Student: The target is a GIY-YIG domain-containing protein from Flavobacteriaceae.

Target sequence: MYFVYVLQSLKDGRLYKGMAEDVEERLIQHNRGENRSTKGFLPWKLVYSKGFTSRLEAREYEKYLKSGVGREFLRRIV

Starting nanobody sequence: QVQLQESGGGLVQPGGSLRLSCAASGFTFRRSLMSWVRQAPGEGREWVSTIMLDGDLTYYADSVKGRFTIARDNVKNTLYLLMDSLKSDDTAVYYCARYMPGNNRTEYWGQGTQVTVSS

Folding the sequences together gives this model.
Amino acid sequence: MYFVYVLQSLKDGRLYKGMAEDVEERLIQHNRGENRSTKGFLPWKLVYSKGFTSRLEAREYEKYLKSGVGREFLRRIV
Amino acid sequence: QVQLQESGGGLVQPGGSLRLSCAASGFTFRRSLMSWVRQAPGEGREWVSTIMLDGDLTYYADSVKGRFTIARDNVKNTLYLLMDSLKSDDTAVYYCARYMPGNNRTEYWGQGTQVTVSS
Repeated sequence: MYFVYVLQSLKDGRLYKGMAEDVEERLIQHNRGENRSTKGFLPWKLVYSKGFTSRLEAREYEKYLKSGVGREFLRRIV
Repeated sequence: QVQLQESGGGLVQPGGSLRLSCAASGFTFRRSLMSWVRQAPGEGREWVSTIMLDGDLTYYADSVKGRFTIARDNVKNTLYLLMDSLKSDDTAVYYCARYMPGNNRTEYWGQGTQVTVSS
């Protein structure tokens, strides 16, 4: 299973979009400051995830969430 | 069933101290990120503090940094907020919260505990 996930910073509300096989472990890694893109805005909470059996499908969905239409979708559910 | 129950609130004078508790059940507490949030009358909910699984890292909103201490007891499944140097701006209902992987809206809350700081 491959997961596309979205984090929201508890400090300033910004979003981070990523992909992982274990979202819980990845969230812990982010909040320990182990990712350069997210360590400046700690801590983060999980606000969305979606599972896929195909890595390719997960990657395409991540691209969608980073698009303008995907940002509009996230704005409505976050 | 996830349950969170806050307690320890009360009426205090400015400069006073309180210790809030949150009893947790229905989930693996020691593997969860835990937070305190608060809500003052007529305002939205404000994040206060977050603690990592083993308590090694803690985070605070700027408005409470240096005055509040978050702690957890993973044997008793209890979250704490030690509040010192309380100000009138700290008056709010305080809630504990848990964030689950794969759940994009669930912030599990109890009834909250009222903290009132007035002279």

The structures and binding effects here are model predictions, so experiments might show something different.

Which way does Gly55Ile shift affinity, with the nanobody numbered sequentially along its chain?

Tutor: Upward; predicted affinity rises sharply, and this design becomes the current lead. Gly55, in CDR2, has no stable contact with the target, whereas isoleucine just reaches target Ile28 and Arg32. Elsewhere, binder Leu33 trades target Leu27 for Lys45, framework Trp47 picks up target Lys11, and binder Leu53 leaves target Ile28. The light touch of Ile55 hardly explains so large a gain, so the wider readjustment may contribute.

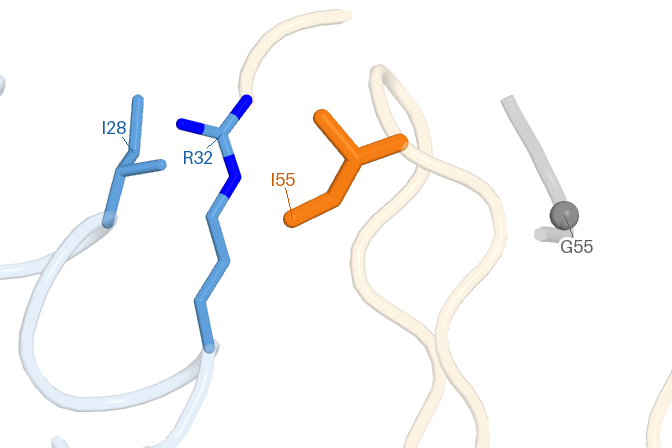
Gly55Ile near target Ile28 and Arg32, with the old binder laid onto the new pose, the old side chain gray, the new one orange and target residues blue. Here and below, any dashes link polar atoms that lie close in one sampled model; only those that persist from model to model count as bonds in the text.

Student: Would a design with Ser35Trp and Asn104Met bind less well than the current lead?

Tutor: Yes, it is predicted to bind far less well. In the lead, Ser35 in CDR1 grazes target Leu10, and Asn104 in CDR3 grazes target Leu46. The variant cannot be placed reliably on the target, so its contacts are unknown. Tryptophan may be too bulky for the space serine occupies, but either mutation could be responsible.

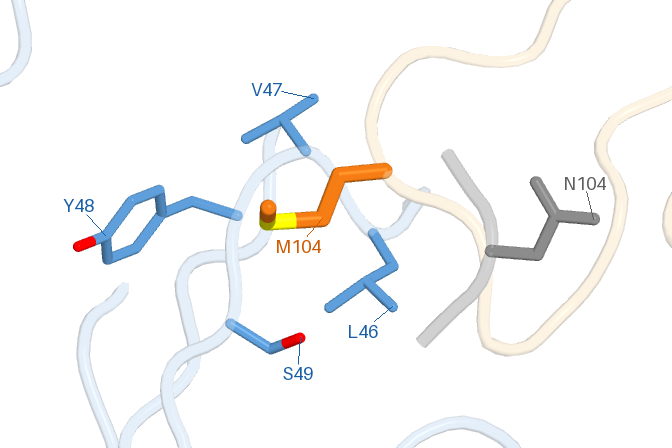
Asn104Met near target Leu46, Val47, Tyr48 and Ser49, with the variant laid onto the earlier design's pose.

Student: After Thr50Val and Asn104Ile, does binding go down?

Tutor: Yes, computed binding falls steeply. Thr50 in CDR2 rests against target Leu10 and Pro43 in the lead, and the variant again has no trustworthy pose. Valine keeps threonine's shape but lacks its hydroxyl, while isoleucine replaces a polar amide in CDR3 with a branched hydrocarbon. Either polar group might support the binder's local structure.

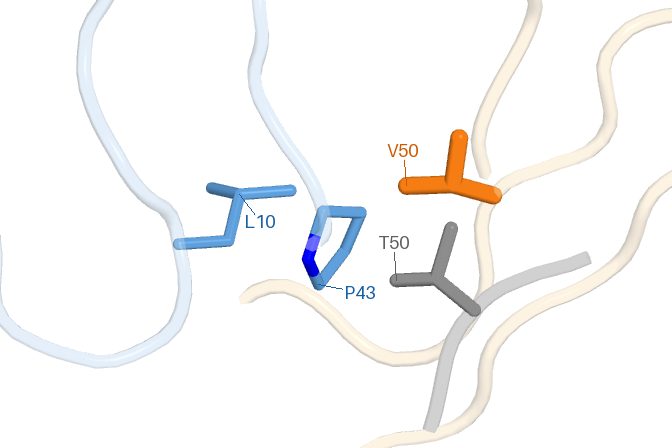
Thr50Val beside target Leu10 and Pro43.

Student: Is binding lost with Arg31His and Leu33Asn?

Tutor: Yes, a large decline is predicted. In CDR1, Arg31 forms a salt bridge with target Glu24, and Leu33 lies against target Lys45. Neither replacement holds a steady contact. The pose also shifts, with binder Ile55 taking over from Met52 against target Ile28. Histidine is shorter than arginine and mostly neutral, and asparagine is a poor match for lysine's hydrocarbon stem, so both changes could hurt.

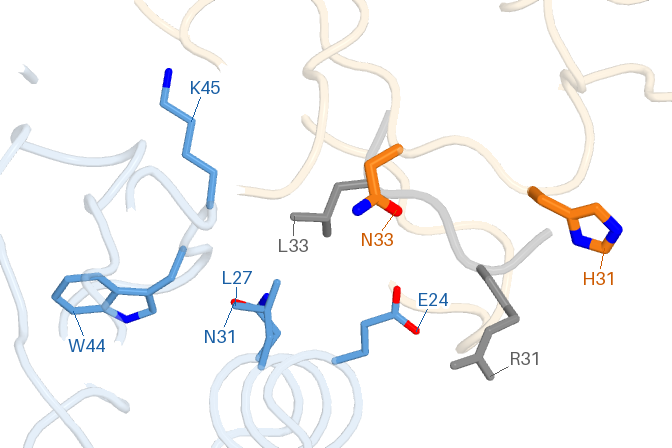
Arg31His and Leu33Asn with target Glu24, Leu27, Asn31, Trp44 and Lys45.

Student: In which direction do Tyr99Phe and Arg105Trp move affinity?

Tutor: Upward; affinity is expected to rise, and both CDR3 mutations join Ile55 in the current lead. Phe99 keeps tyrosine's contacts with target Leu10 and Lys45. Arg105 meets only target Val47, but Trp105 spreads along the target strand from Leu46 to Ser49 and hydrogen-bonds to the Val47 backbone. That broad ring is a plausible source of the gain, though the mutations are not separated. The design improves even though binder Leu33 leaves target Lys45 and binder Asp54 approaches the similarly negative target Glu24.

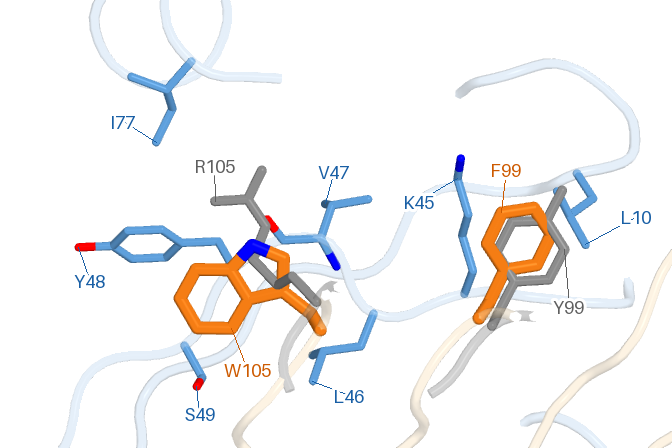
Tyr99Phe and Arg105Trp with target Leu10 and the stretch from Lys45 to Ser49.

Student: Would Phe99Gln with Gly102Val bind less well than this lead?

Tutor: Yes, the prediction is weaker binding. Gln99 still meets target Lys45 but gives up Leu10, which probably prefers a nonpolar ring to an amide. Binder Gly102 brushes target Glu24 and Leu46, while valine brushes only Glu24. Binder Trp105 also loses its hydrogen bond. The cost cannot be assigned to one mutation.

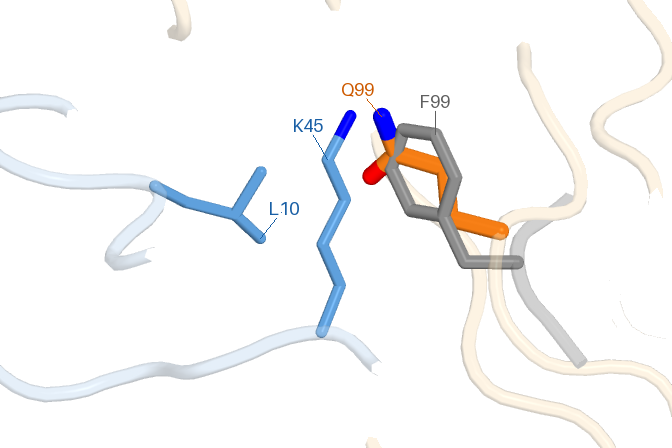
Phe99Gln beside target Leu10 and Lys45.

Student: Does binding go down after Phe99Met alone?

Tutor: Yes, modelled binding goes down. Methionine touches target Leu10 and Lys45 just as phenylalanine does, although the hydrogen bond from binder Trp105 disappears. Being hydrophobic seems insufficient here: a flat, rigid ring may fill the space better than a flexible chain.

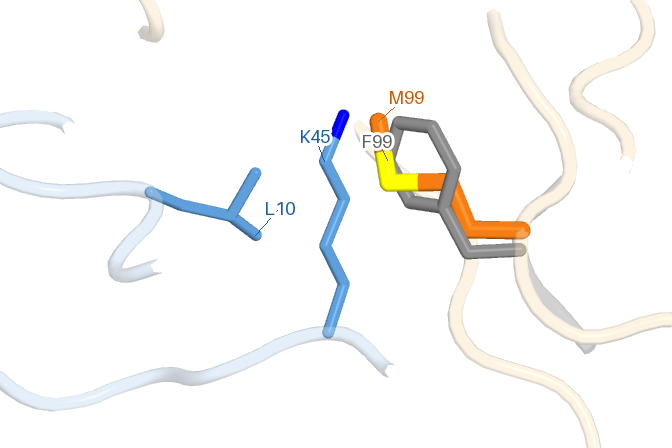
Phe99Met beside target Leu10 and Lys45.

Student: Is binding lost with Arg31Tyr and Phe99Tyr?

Tutor: Yes, predicted binding declines greatly. Tyr31 cannot replace the salt bridge to target Glu24 and finds no lasting partner. Tyr99 retains target Leu10 and Lys45, but binder Trp105 loses its hydrogen bond and its contact with target Ser49. The missing charge pair is a likely cause, though the restored hydroxyl at position 99 may contribute.

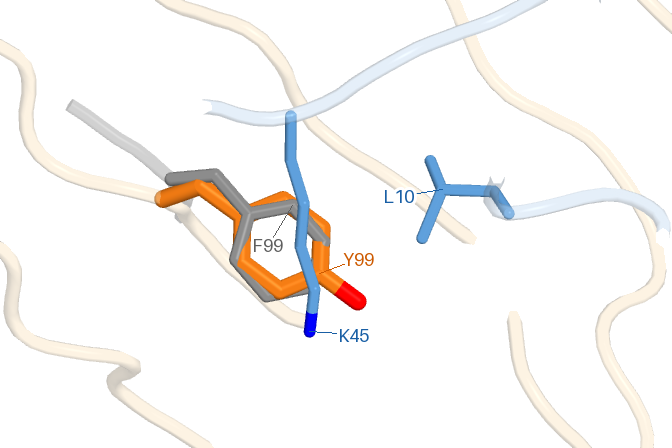
Phe99Tyr beside target Leu10 and Lys45.

Student: Which way does Arg31Lys shift affinity?

Tutor: Downward; computed affinity drops. Lysine keeps the positive charge, yet it makes no stable contact with target Glu24 or anything else on the target. This single mutation suggests that the salt bridge needs arginine's longer reach or its broad guanidinium group.

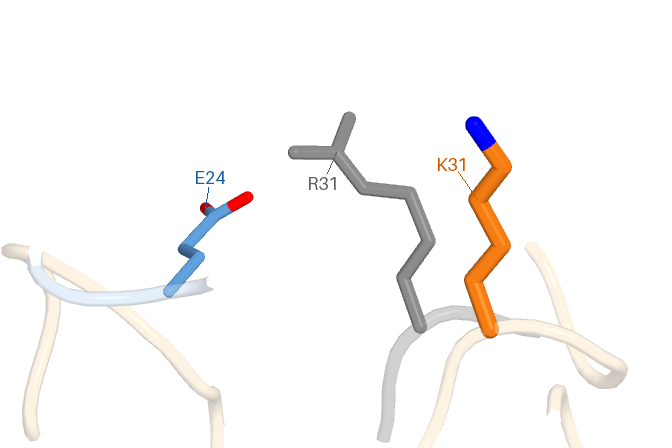
Arg31Lys near target Glu24.

Student: Would the Tyr59Phe design bind less well than the current lead?

Tutor: No, it is predicted to bind about as well, and the lead keeps tyrosine. Tyr59 in CDR2 lies against target Asn31, Leu42 and Pro43 and hydrogen-bonds to the Asn31 backbone. Phenylalanine preserves the packing without that bond, and binder Trp105 loses its own hydrogen bond too. In this background, the ring appears to be enough.

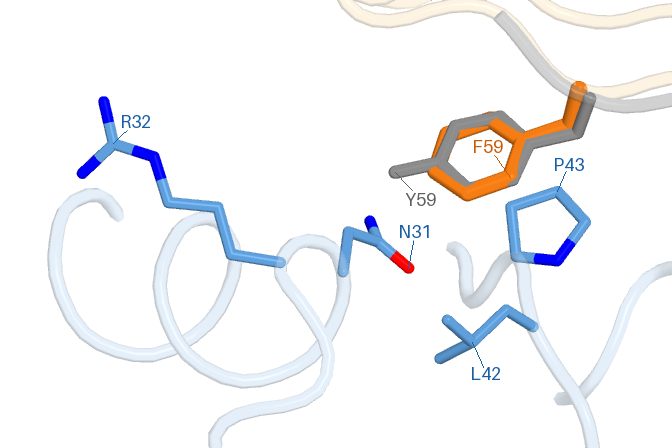
Tyr59Phe with target Asn31, Arg32, Leu42 and Pro43.

Student: After Trp105Pro and Glu107Met, does binding go down?

Tutor: Yes, it is expected to go far down. Pro105 still contacts target Leu46, Val47 and Tyr48, but it misses Ser49 and has no hydrogen to donate to the Val47 backbone. Also in CDR3, Glu107 forms a salt bridge with target Lys45, which neutral methionine only skims. Both losses lie along the same target strand, and either could be costly.

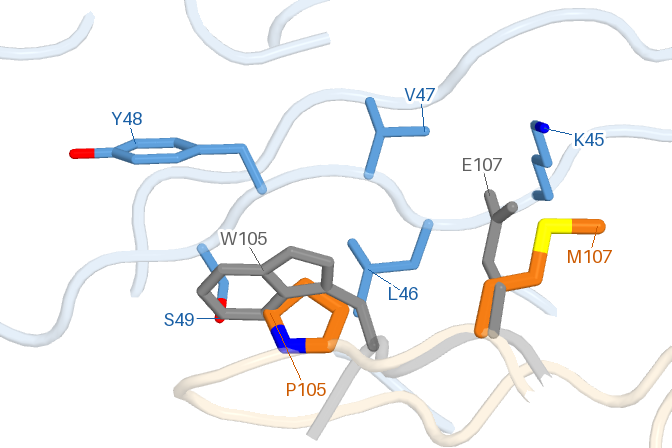
Trp105Pro and Glu107Met along target Lys45 to Ser49.

Student: Is binding lost with Asn103Gly?

Tutor: Yes, modelled binding declines. Asn103 in CDR3 sits against target Phe3, whereas glycine makes only glancing contact with target Leu46, Val47 and Ser49. Nearby, binder Trp105 loses its packing on target Leu46 and its hydrogen bond. Removing the side chain probably sacrifices a useful contact and loosens the loop.

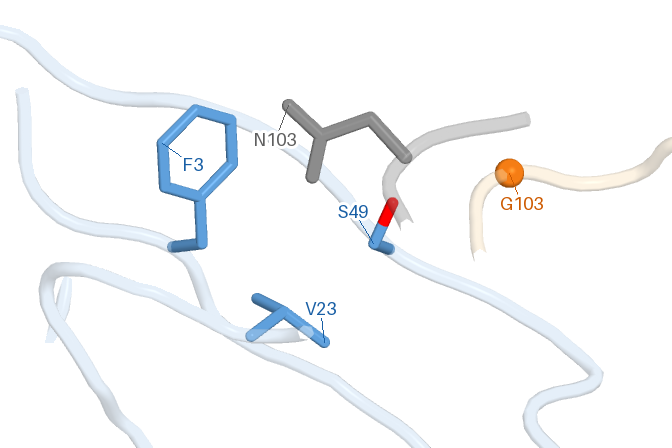
Asn103Gly with target Phe3, Val23 and Ser49.

Student: In which direction does Pro101Leu move affinity?

Tutor: Upward; predicted affinity rises, and Leu101 is carried into the current lead. Proline at this CDR3 position touches target Glu24, while leucine reaches Leu27 and Ile28 on the same helix, more natural partners for a nonpolar side chain. Binder Asn103 adds packing on target Val23 and a hydrogen bond to Ser49, and binder Leu33 regains target Lys45. These gains apparently outweigh losing the hydrogen bond from binder Trp105.

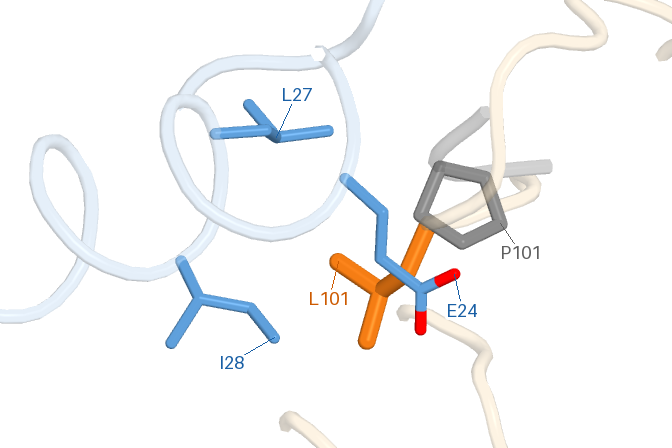
Pro101Leu with target Glu24, Leu27 and Ile28.

Student: Would the Ser35Lys design bind less well than this lead?

Tutor: Yes, far less well by prediction. Binder Ser35 only grazes target Leu10, yet with lysine there is no dependable pose to inspect. Together with the earlier design containing Ser35Trp, this suggests little room for a large side chain. A charge next to a leucine may add to the penalty.

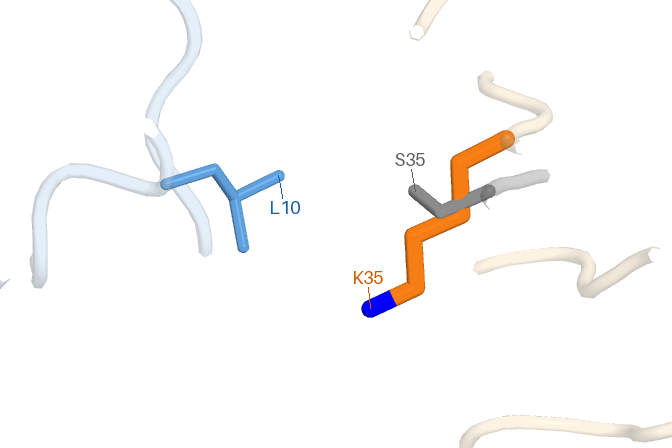
Ser35Lys near target Leu10.

Student: Does binding go down after Gly102His?

Tutor: Yes, computed binding goes down. Histidine packs against target Glu24, which glycine only brushes, and binder Trp105 recovers its hydrogen bond, so the contacts do not explain the drop. CDR3 may need glycine's small size or backbone freedom here, which would also fit the design containing Gly102Val.

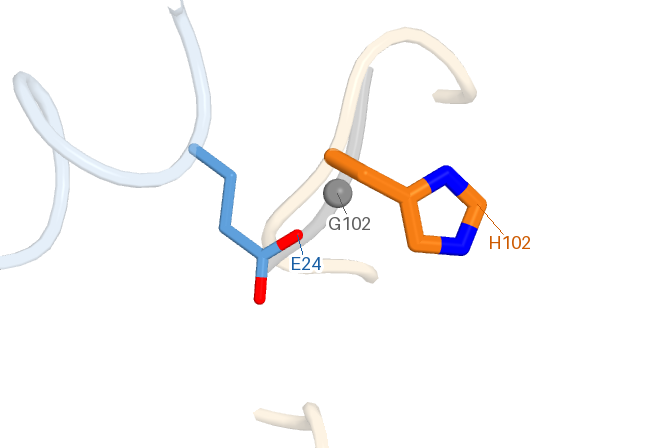
Gly102His beside target Glu24.

Student: Is binding lost with Arg31Gln and Tyr59Pro?

Tutor: Yes, the predicted loss is large. The variant's placement is too uncertain to assign contacts. Glutamine lacks the charge that pairs binder Arg31 with target Glu24. Proline removes the ring that covers target Asn31, Leu42 and Pro43, and may distort the binder's backbone. Their separate shares are unknown.

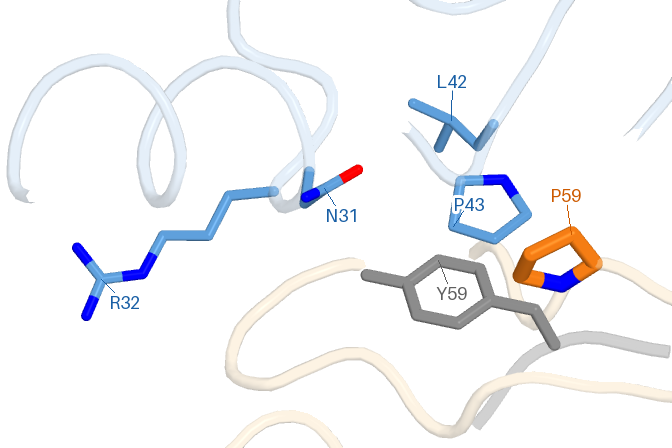
Tyr59Pro with target Asn31, Arg32, Leu42 and Pro43.

Student: Which way does Tyr59Ile shift affinity?

Tutor: Downward; modelled affinity drops sharply. Isoleucine keeps target Leu42 and Pro43 but loses both the packing and the hydrogen bond at Asn31. Framework Trp47 also leaves target Lys11. Binder Leu57 now meets target Asn31 and binder Trp105 regains its hydrogen bond, evidently without compensating. A short, branched side chain seems unable to span the target's helix and loop as a ring does.

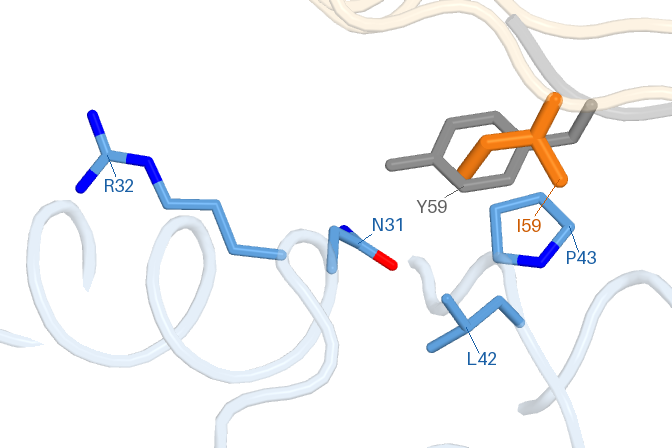
Tyr59Ile with target Asn31, Arg32, Leu42 and Pro43.

Student: With Leu101 now present, would Tyr59Phe bind less well than the current lead?

Tutor: Yes, this time weaker binding is predicted. Phenylalanine again keeps the packing on target Asn31, Leu42 and Pro43 and loses the bond to the Asn31 backbone. Now, however, binder Leu101 also leaves target Leu27, and binder Asn103 loses its bond to target Ser49, although binder Trp105 recovers its own. The hydroxyl's value seems to depend on the rest of the interface.

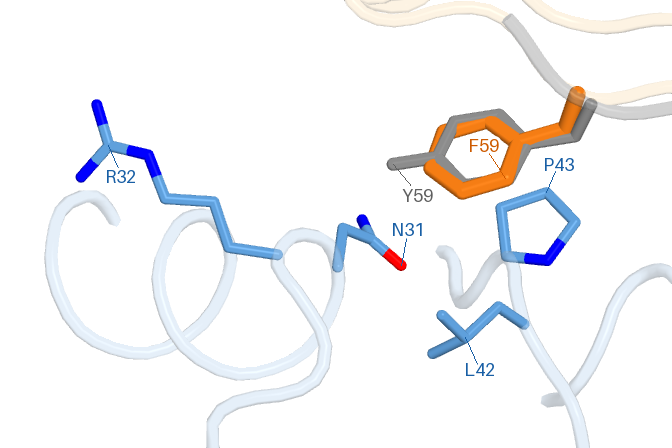
Tyr59Phe beside target Asn31, Arg32, Leu42 and Pro43.

Student: Which design is best overall?

Tutor: The one carrying Gly55Ile, Tyr99Phe, Pro101Leu and Arg105Trp. It is predicted to bind far better than the start, and its interface is modelled with confidence.

Its sequence is: QVQLQESGGGLVQPGGSLRLSCAASGFTFRRSLMSWVRQAPGEGREWVSTIMLDIDLTYYADSVKGRFTIARDNVKNTLYLLMDSLKSDDTAVYYCARFMLGNNWTEYWGQGTQVTVSS

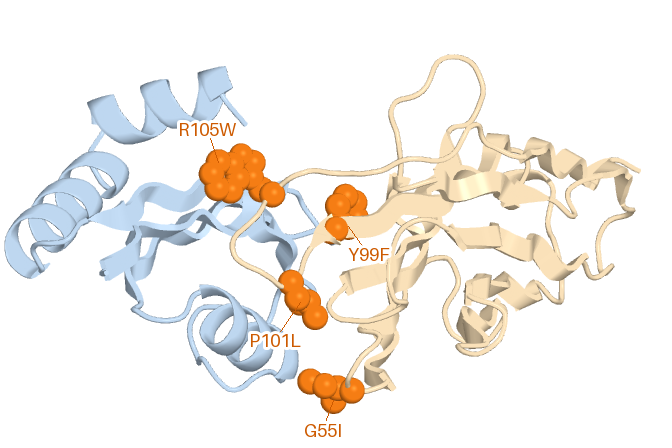
The whole final complex, with the target pale blue, the binder pale orange and the side chains that differ from the start as orange spheres.

Student: What does this target want from a binder?

Tutor: The predictions favor a CDR3 that lays nonpolar side chains across both strand and helix: Phe99 on target Leu10 and Lys45, Leu101 on target Leu27 and Ile28, and Trp105 along target Leu46 to Ser49. Between them, they favor glycine at binder position 102 and asparagine at 103, which reaches target Phe3, Val23 and Ser49. In CDR2, they favor isoleucine over glycine at 55, despite little direct contact, and an aromatic ring at 59, preferably tyrosine, spanning target Asn31, Leu42 and Pro43.

Salt bridges complete the modelled interface, from binder Arg31 to target Glu24 and from binder Glu107 to target Lys45. The evidence for binder Trp105 and Glu107 comes only from paired mutations.

On the binder, the predictions argue against replacing Arg31, even with lysine, enlarging Ser35 or Gly102, or removing the rings at 59 and 99. Hydrophobic replacements for Thr50 and Asn104, and a polar one for Leu33, are also suspect, though none is tried alone.